Biochemist: The starting design is an antibody Fv against an ABM domain-containing protein from a Chloroflexota bacterium.

Target: MYLVVRSFEQSDPRFGNEGFRRVRDDLLPILSGIDGFVSYYSAYHRSRGTVTSVSVYETKEAAEESNRLNVDWGAKNLAIMGTVHPTTWAGEVLVAVEGLP

Starting design: VH: DVQLQESGPSLVKPSQTLSLTCSVTGDTRKIKYWSWIRKFPGNRLEYMGYVFYNGTTFYNPSLKSRISITRDTSKNQYYLDLNSVTTEDTATYYCANKPLRYWGQGTLVTVSA VL: DIVLTQSPATLSVTPGNSVSLSCRASQSVGSSLHWYQQKSHESPRLLIKYSSILLSGIPSRFSGSGSGTDFTLSINSVETEDFGMYFCQQRELNFLTFGGGTKLEIK

Structure prediction before any mutation:
């Protein structure tokens, strides 16, 4: 499995709710359609204005597809909202444990 | 694990609305998408669009003014409506998940006067 | 938008011989190219994802290769159940595009 972390800094608070809505309603359908998609989390640090996402994929190829789709989607959908300095980290999952619901 | 079955009319007249149902059985817990694809005479496949588990939709731009994909989660059913059909809409229609692992058997719809 | 061109349109083969089917993309798709089989009166079945990853339950005589714009599906020692249509498929954001298909038929 592969884990991808992506951070977007300097989100304008006036567009934070709209950005999250676009992620949930537009980006998430795109990413969750990837063959090998496992999970996606997105979090907002209100005092820093940082959005961080964590996603997991079964294969390196699926993770690479998620990066390509995210870049393409972000270029078309997030620049107008003041999102800057996106950073991406990816790595192979060596340890995974899930809690009970 | 998951079985999909298309149902609906096999013959539709031009200018009418083509309406199809996809009925789903089995373990759908990991399935987030319900897609429609069609295969024209001559074997060309066309992706029509989807409804996502949260209700959001995507439609092929070539069909956008004519297509609607909806769901009834209580019945585990998904629907395709295609308005103002012509003979060029004659095709075999499939429902499927995305990334297109589970497909229905397909239903041939002929548009003819 | 990205066009997938499959060749040949029809491929006639005697069972036991090996074949290669081509899919060419008009722009690079990286490794995000997938192969489907459709036999007469059946729905399509995914064979290979991401150019070369064979799905569970698919015979090992099937293999895929390529990246960027040029992709190949190979069948080593074709069997009678392999005859039918083969489609390549790629994805842009929300839109999925299929190639025109290759018909594999008995010689």
């Amino acid at each position: 499995m592969y884990l991808v972390v992506r951070s977007f800094e300097q989100s304008d608070p006036r567009f934070g709710n709209e950005g999250f809505r676009r992620v949930r309603d537009d980006l998430l359908p795109i990413l969750s359609g990837i063959d090998g998609f496992v999970s996606y989390y997105s979090a907002y640090h209100r005092s820093r204005g940082t959005v961080t996402s964590v996603s997991v994929y079964e294969t390196k190829e699926a993770a690479e597809e998620s990066n390509r789709l995210n870049v393409d989607w972000g270029a078309k959908n997030l620049a107008i909202m003041g999102t800057v300095h996106p950073t991406t980290w990816a790595g192979e999952v060596l340890v995974a444990v899930e809690g009970l619901p | 694990d998951v079985q999909l079955q298309e149902s609906g009319p096999s013959l539709v007249k031009p200018s009418q609305t083509l309406s199809l149902t996809c009925s789903v059985t089995g373990d759908t817990r990991k399935i987030k998408y319900w897609s429609w694809i069609r295969k024209f005479p001559g074997n060309r496949l066309e992706y029509m669009g989807y409804v996502f588990y949260n209700g959001t939709t995507f439609y092929n731009p070539s069909l956008k003014s004519r297509i609607s994909i909806t769901r009834d989660t209580s019945k585990n059913q998904y629907y395709l409506d295609l308005n103002s059909v012509t003979t060029e809409d004659t095709a075999t229609y499939y429902c499927a998940n995305k990334p297109l692992r589970y497909w229905g058997q397909g239903t041939l719809v002929t548009v003819s006067a | 938008d990205i066009v997938l061109t499959q060749s040949p349109a029809t491929l006639s083969v005697t069972p036991g011989n090996s074949v290669s089917l081509s899919c060419r993309a008009s722009q690079s798709v990286g490794s995000s190219l997938h192969w489907y089989q459709q036999k007469s009166h059946e729905s399509p079945r995914l064979l290979i994802k991401y150019s070369s990853i064979l799905l569970s339950g698919i015979p090992s005589r099937f293999s895929g290769s390529g990246s960027g714009t040029d992709f190949t599906l190979s069948i080593n020692s074709v069997e009678t159940e392999d005859f039918g249509m083969y489609f390549c498929q790629q994805r842009e954001l929300n839109f999925l595009t299929f190639g025109g298909g290759t018909k594999l038929e008995i010689k």

How does it sit?

Structural biologist: The complexes are computer models, so both structures and binding outcomes are predicted rather than measured. Numbering runs sequentially along each chain, with no antibody scheme.

Heavy Y33, Y50 and F52 gather around target P29, on a helix. In the following loop, target D35 forms salt bridges with heavy R101 and light K49. Light Y50 reaches from there to target E61, A62 and E65 on another helix, while light CDR3 covers target I30. Each trial is compared with the baseline, the best design so far.

Biochemist: The first trial is T to V at heavy position 56, where threonine rests against target D25. Is affinity expected to increase?

Structural biologist: No change is expected, so the baseline stays. Valine only grazes D25, and light S32 replaces light Y50 in hydrogen bonding to target E65. The threonine hydroxyl seems dispensable.

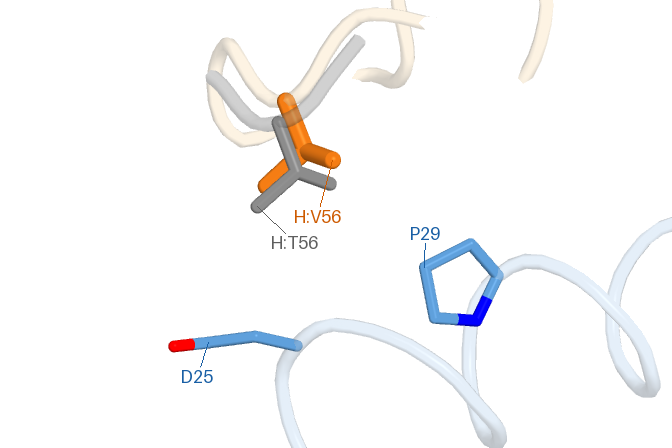
Heavy T to V at position 56 near target D25 and P29, with the old side chain gray, the new one orange and target residues blue. Dashes in these pictures mark polar contacts in a single prediction; the discussion ignores those that don't recur across predictions.

Biochemist: Light Y50 lies against target D35, E61, A62 and E65, hydrogen bonding to E65 and the D35 backbone. Does Y to K predict a stronger or weaker binder?

Structural biologist: A much weaker one, with no reliable placement on the target. Lysine's charge suits an acidic patch, but probably cannot replace a rigid ring and its hydroxyl.

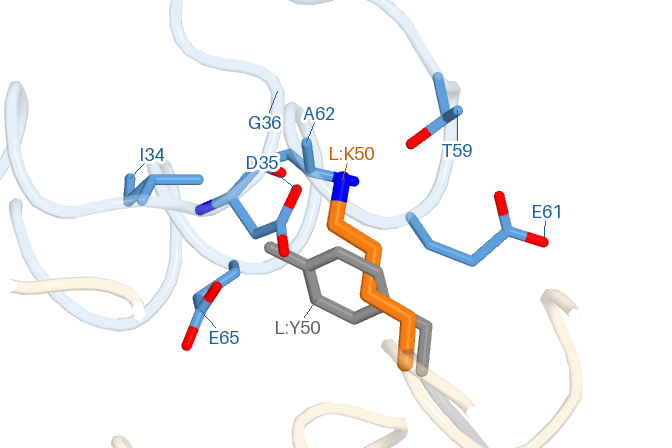
Light Y to K at position 50, overlaid on the earlier pose, with target D35, E61, A62 and E65.

Biochemist: Light N94 touches target I30. How would you characterise N to H there?

Structural biologist: Favourable: predicted binding improves, and this becomes the baseline. Histidine keeps I30 and also packs against target D26 and hydrogen bonds to it, likely thanks to its longer reach. Elsewhere, light R91 meets target L69, and heavy T56 eases off target D25.

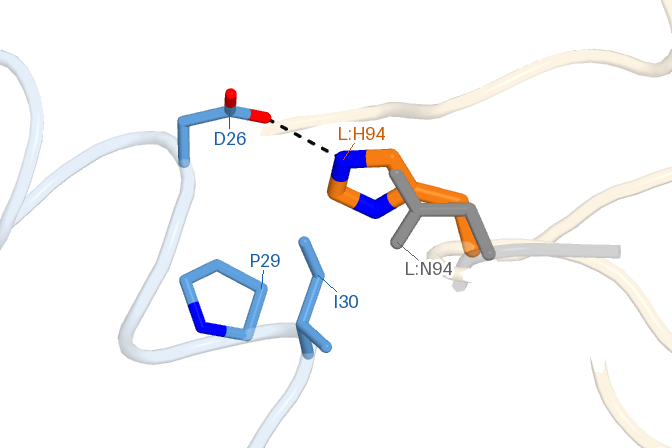
Light N to H at position 94, with target D26, P29 and I30.

Biochemist: Heavy Y33 now contacts target P29, S32 and G33, hydrogen bonding to the P29 and G33 backbone. How does Y to L change affinity?

Structural biologist: It probably raises it, and the edit is carried forward. Leucine packs against target S32, but the hydrogen bonds go, as does light R91's contact with target L69. Those losses don't explain a gain; perhaps a smaller side chain fits more easily against the helix.

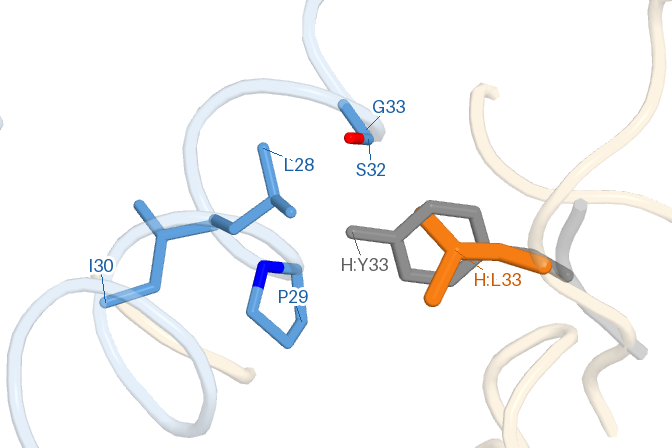
Heavy Y to L at position 33, with target P29, S32 and G33.

Biochemist: Light L93 contacts target I30, L69, D72, W73 and K76. Does L to G give better predicted affinity?

Structural biologist: Yes, better, and this is the new baseline. Glycine only brushes I30 and L69, so added contact isn't the reason. Removing the side chain may relieve crowding or let the loop bend more comfortably.

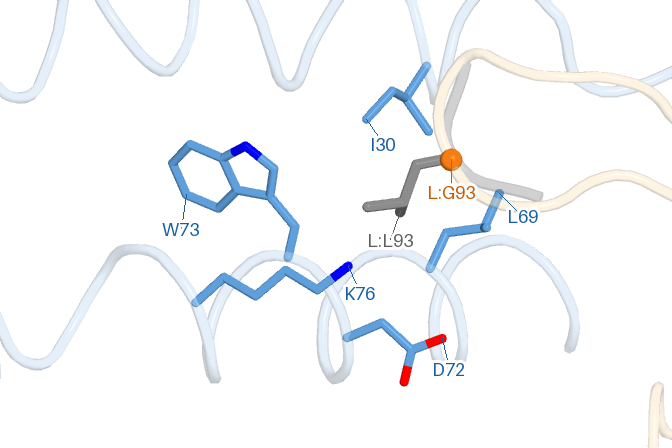
Light L to G at position 93, with target I30, L69, D72, W73 and K76.

Biochemist: Heavy Y50 sits against target P29. Does Y to P make the association less stable?

Structural biologist: Yes, far less stable in the prediction, with no dependable pose. Aromatic rings stack well on proline, and the edit removes that surface. A proline here may also distort the binder's strand.

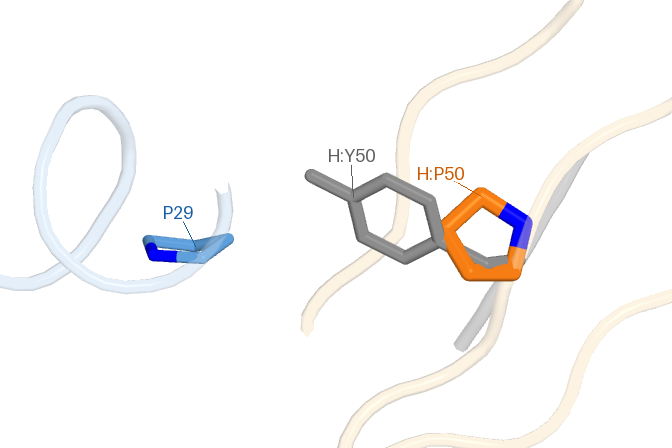
Heavy Y to P at position 50, overlaid on the earlier pose, with target P29.

Biochemist: Light I53 leans on target E61. Is I to N expected to increase affinity?

Structural biologist: No change is expected, and isoleucine stays. Asparagine hardly reaches E61, suggesting that this packing contributes little.

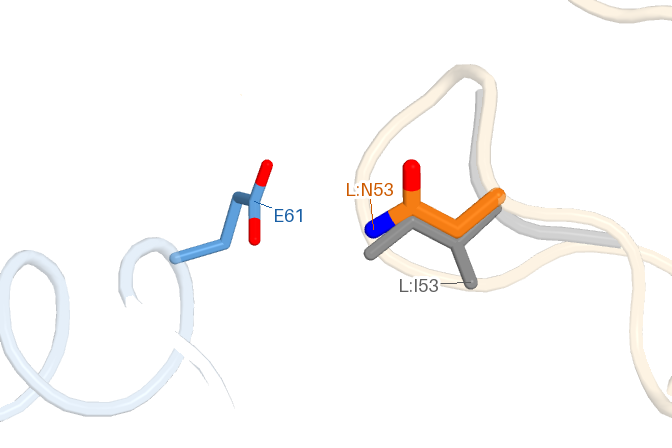
Light I to N at position 53, with target E61.

Biochemist: Light S31 just skims target E61. Is the S to G variant stronger or weaker?

Structural biologist: Neither; it is predicted to bind equivalently and isn't kept. Glycine has no consistent target contact, and light Y50 stops packing on target D35. The serine appears peripheral.

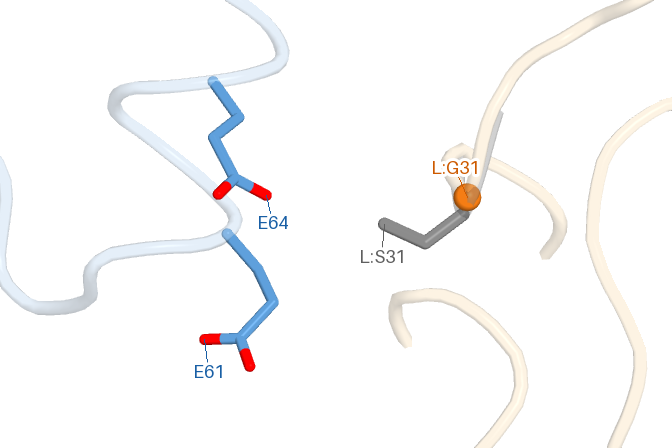
Light S to G at position 31, with target E61 and E64.

Biochemist: Light H94 hydrogen bonds to target D26 and lies against it and I30. What is the effect of H to Y?

Structural biologist: Very unfavourable: predicted binding suffers greatly. Tyrosine touches the same residues but bonds to D26's backbone instead. Light R91 trades its salt bridge with target E65 for a hydrogen bond to the I30 backbone, and heavy K98 leaves target G33. Histidine may be just the size to engage the D26 carboxylate, with tyrosine too long.

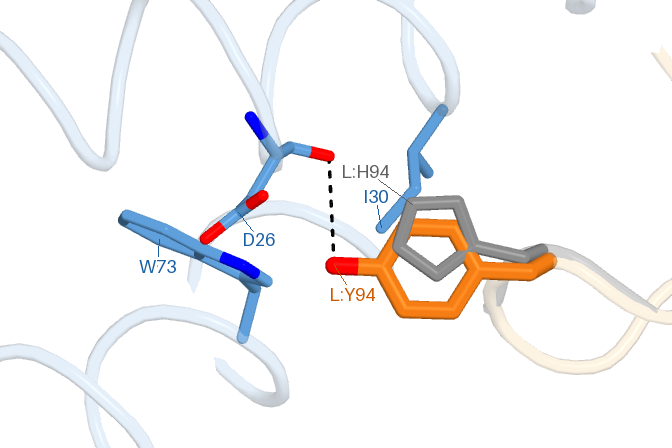
Light H to Y at position 94, with target D26, I30 and W73.

Biochemist: Heavy T56 now has only a faint contact with target D25. How does T to I change affinity?

Structural biologist: It probably leaves it unchanged, so threonine stays. Isoleucine packs against D25, and heavy F58 reaches target P29, but a hydrocarbon side chain presumably gains little beside an aspartate.

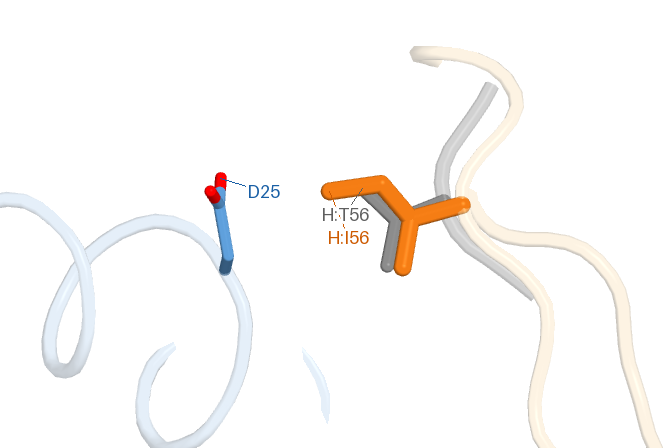
Heavy T to I at position 56, with target D25.

Biochemist: Back to heavy Y50, against target P29. Does Y to Q give better affinity?

Structural biologist: No, far poorer predicted affinity, and no trustworthy pose. Glutamine avoids proline's backbone constraint, which points toward loss of the aromatic ring as the shared problem.

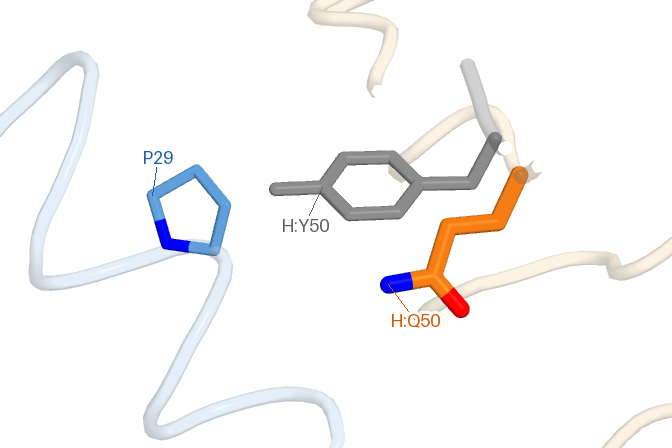
Heavy Y to Q at position 50, with target P29.

Biochemist: Heavy K32 scarcely touches target S32. Does K to Q destabilise the association?

Structural biologist: Yes, the modelled association is less stable. Glutamine makes the same marginal contact, so contacts don't explain it. Lysine's positive charge might help at a distance against this acidic site.

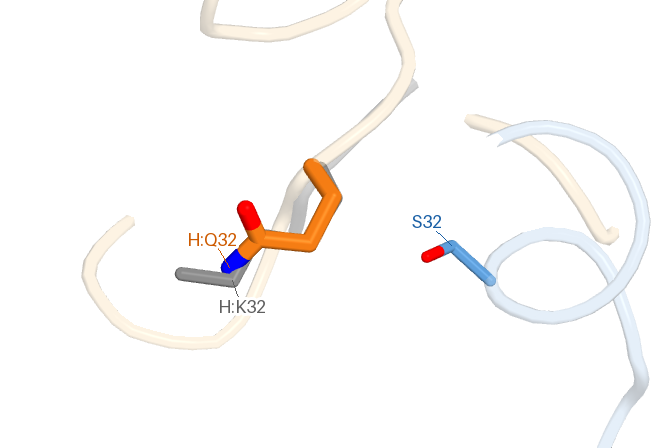
Heavy K to Q at position 32, with target S32.

Biochemist: Light Y50 spans target D35, E61, A62 and E65, with its hydrogen bonds to D35 and E65. Is Y to W expected to increase affinity?

Structural biologist: No, a decrease is expected. Tryptophan covers target I34, E61, A62 and E65 but loses the hydrogen bonds, and light S32 no longer packs against E65. A ring alone seems insufficient without tyrosine's hydroxyl.

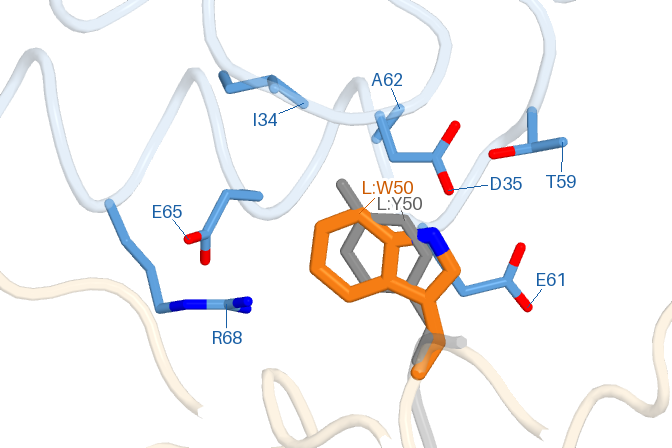
Light Y to W at position 50, with target I34, D35, E61, A62 and E65.

Biochemist: Heavy K98 rests on target G33. Does K to M make a stronger or weaker binder?

Structural biologist: Neither, by prediction, so lysine stays. Methionine grazes target S32 and G33. Light R91 gives up its salt bridge with target E65 to pack against I30 and bond to its backbone. Similar shifts accompanied tyrosine at light 94, so they are unlikely to explain that decline alone.

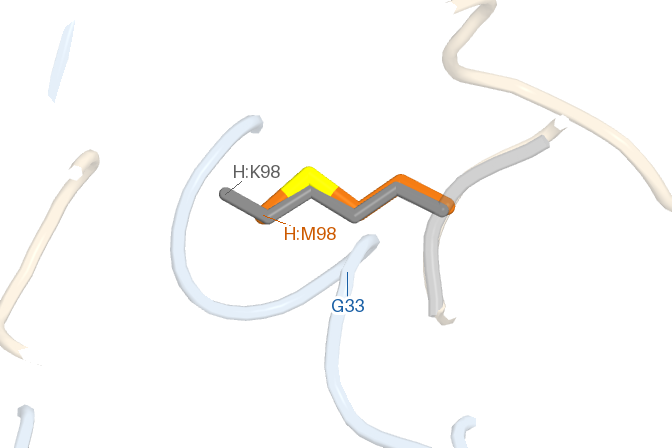
Heavy K to M at position 98, with target G33.

Biochemist: Consider Y to L at light position 50, where tyrosine links target D35 with the helix bearing E61, A62 and E65. What is the effect?

Structural biologist: Unfavourable: predicted binding suffers. Leucine retains only packing against E61 and E65. Light S32's packing and light R91's salt bridge with E65 go too, though R91 bonds to the target I30 backbone. As with lysine and tryptophan, the likely deficit is tyrosine's combination of shape and hydrogen bonding.

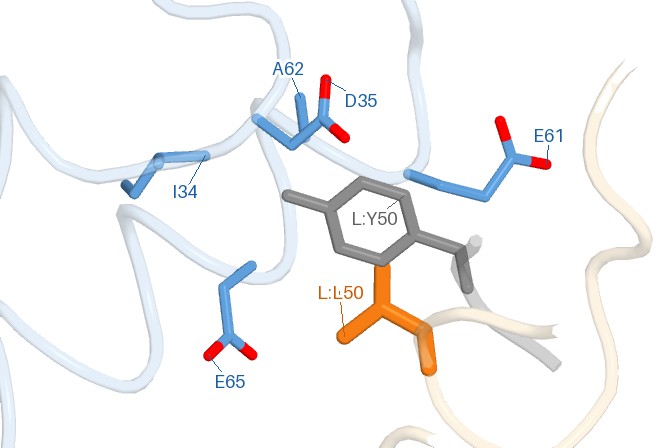
Light Y to L at position 50, with target D35, E61, A62 and E65.

Biochemist: And how does Y to L at heavy position 50, the tyrosine against target P29, change affinity?

Structural biologist: It probably lowers it sharply, and the binder has no convincing placement. Hydrophobicity alone apparently won't do. With proline and glutamine faring similarly, the broad, flat ring seems to matter.

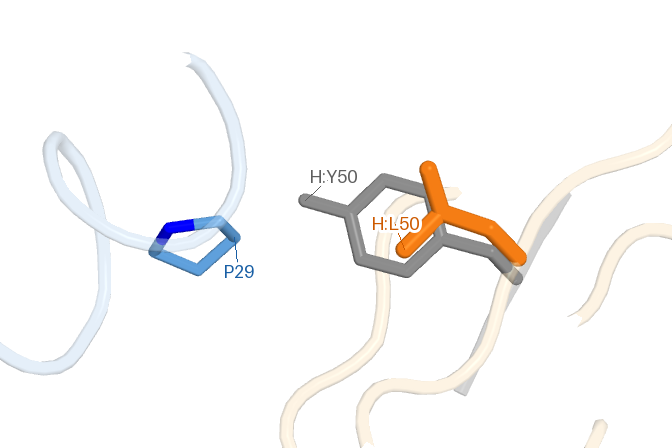
Heavy Y to L at position 50, overlaid on the earlier pose, with target P29.

Biochemist: Heavy F52 lies over target L28, P29 and S32. Does F to Y give better affinity?

Structural biologist: No, predicted affinity is about equal, and phenylalanine stays. Tyrosine keeps L28 and P29 and hydrogen bonds to target S32, while light R91 replaces light S32 in bonding to target R68. The new bond may merely offset the hydroxyl's lost bonds to water.

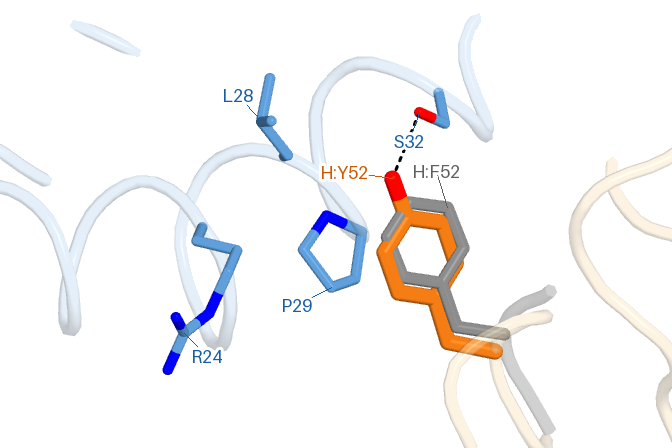
Heavy F to Y at position 52, with target L28, P29 and S32.

Biochemist: Heavy T56 brushes target D25. Does T to H make the association less stable?

Structural biologist: No, predicted stability is about the same, and the baseline stands. Histidine packs against D25 and hydrogen bonds to it, yet does no better than valine or isoleucine did. This position is probably too exposed to matter much.

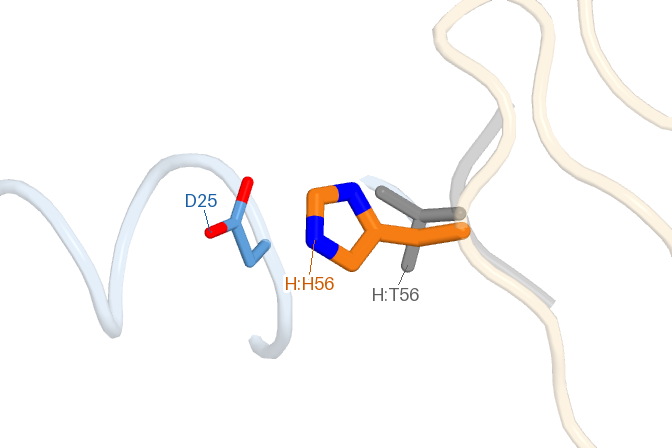
Heavy T to H at position 56, with target D25.

Biochemist: Which design is best overall?

Structural biologist: The one carrying light N to H at position 94, heavy Y to L at position 33 and light L to G at position 93. It is predicted to bind far better than the start, with moderate confidence in the interface.

Final design: VH: DVQLQESGPSLVKPSQTLSLTCSVTGDTRKIKLWSWIRKFPGNRLEYMGYVFYNGTTFYNPSLKSRISITRDTSKNQYYLDLNSVTTEDTATYYCANKPLRYWGQGTLVTVSA VL: DIVLTQSPATLSVTPGNSVSLSCRASQSVGSSLHWYQQKSHESPRLLIKYSSILLSGIPSRFSGSGSGTDFTLSINSVETEDFGMYFCQQREGHFLTFGGGTKLEIK

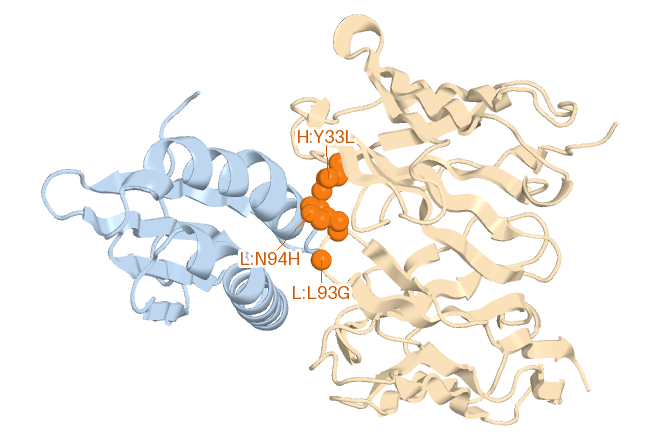
The final complex, with the target pale blue, the binder pale orange and side chains that differ from the start as orange spheres.

Biochemist: So what does this target want from a binder?

Structural biologist: The predictions favour aromatic rings against target P29, from tyrosine at heavy 50 and phenylalanine or tyrosine at heavy 52, with a smaller leucine beside them at heavy 33. They favour tyrosine at light 50, linking target D35 and E65, histidine at light 94 for target D26, and glycine at light 93. Heavy R101 and light K49 supply positive charge to target D35, though neither is tested by an edit.

Heavy 56 and 98 and light 31 and 53 tolerate the edits tried, without predicted gain. The models argue against replacing either tyrosine at position 50, enlarging light 94 to tyrosine or swapping heavy K32 for glutamine. At this site they reward a side chain's fit more than extra contact.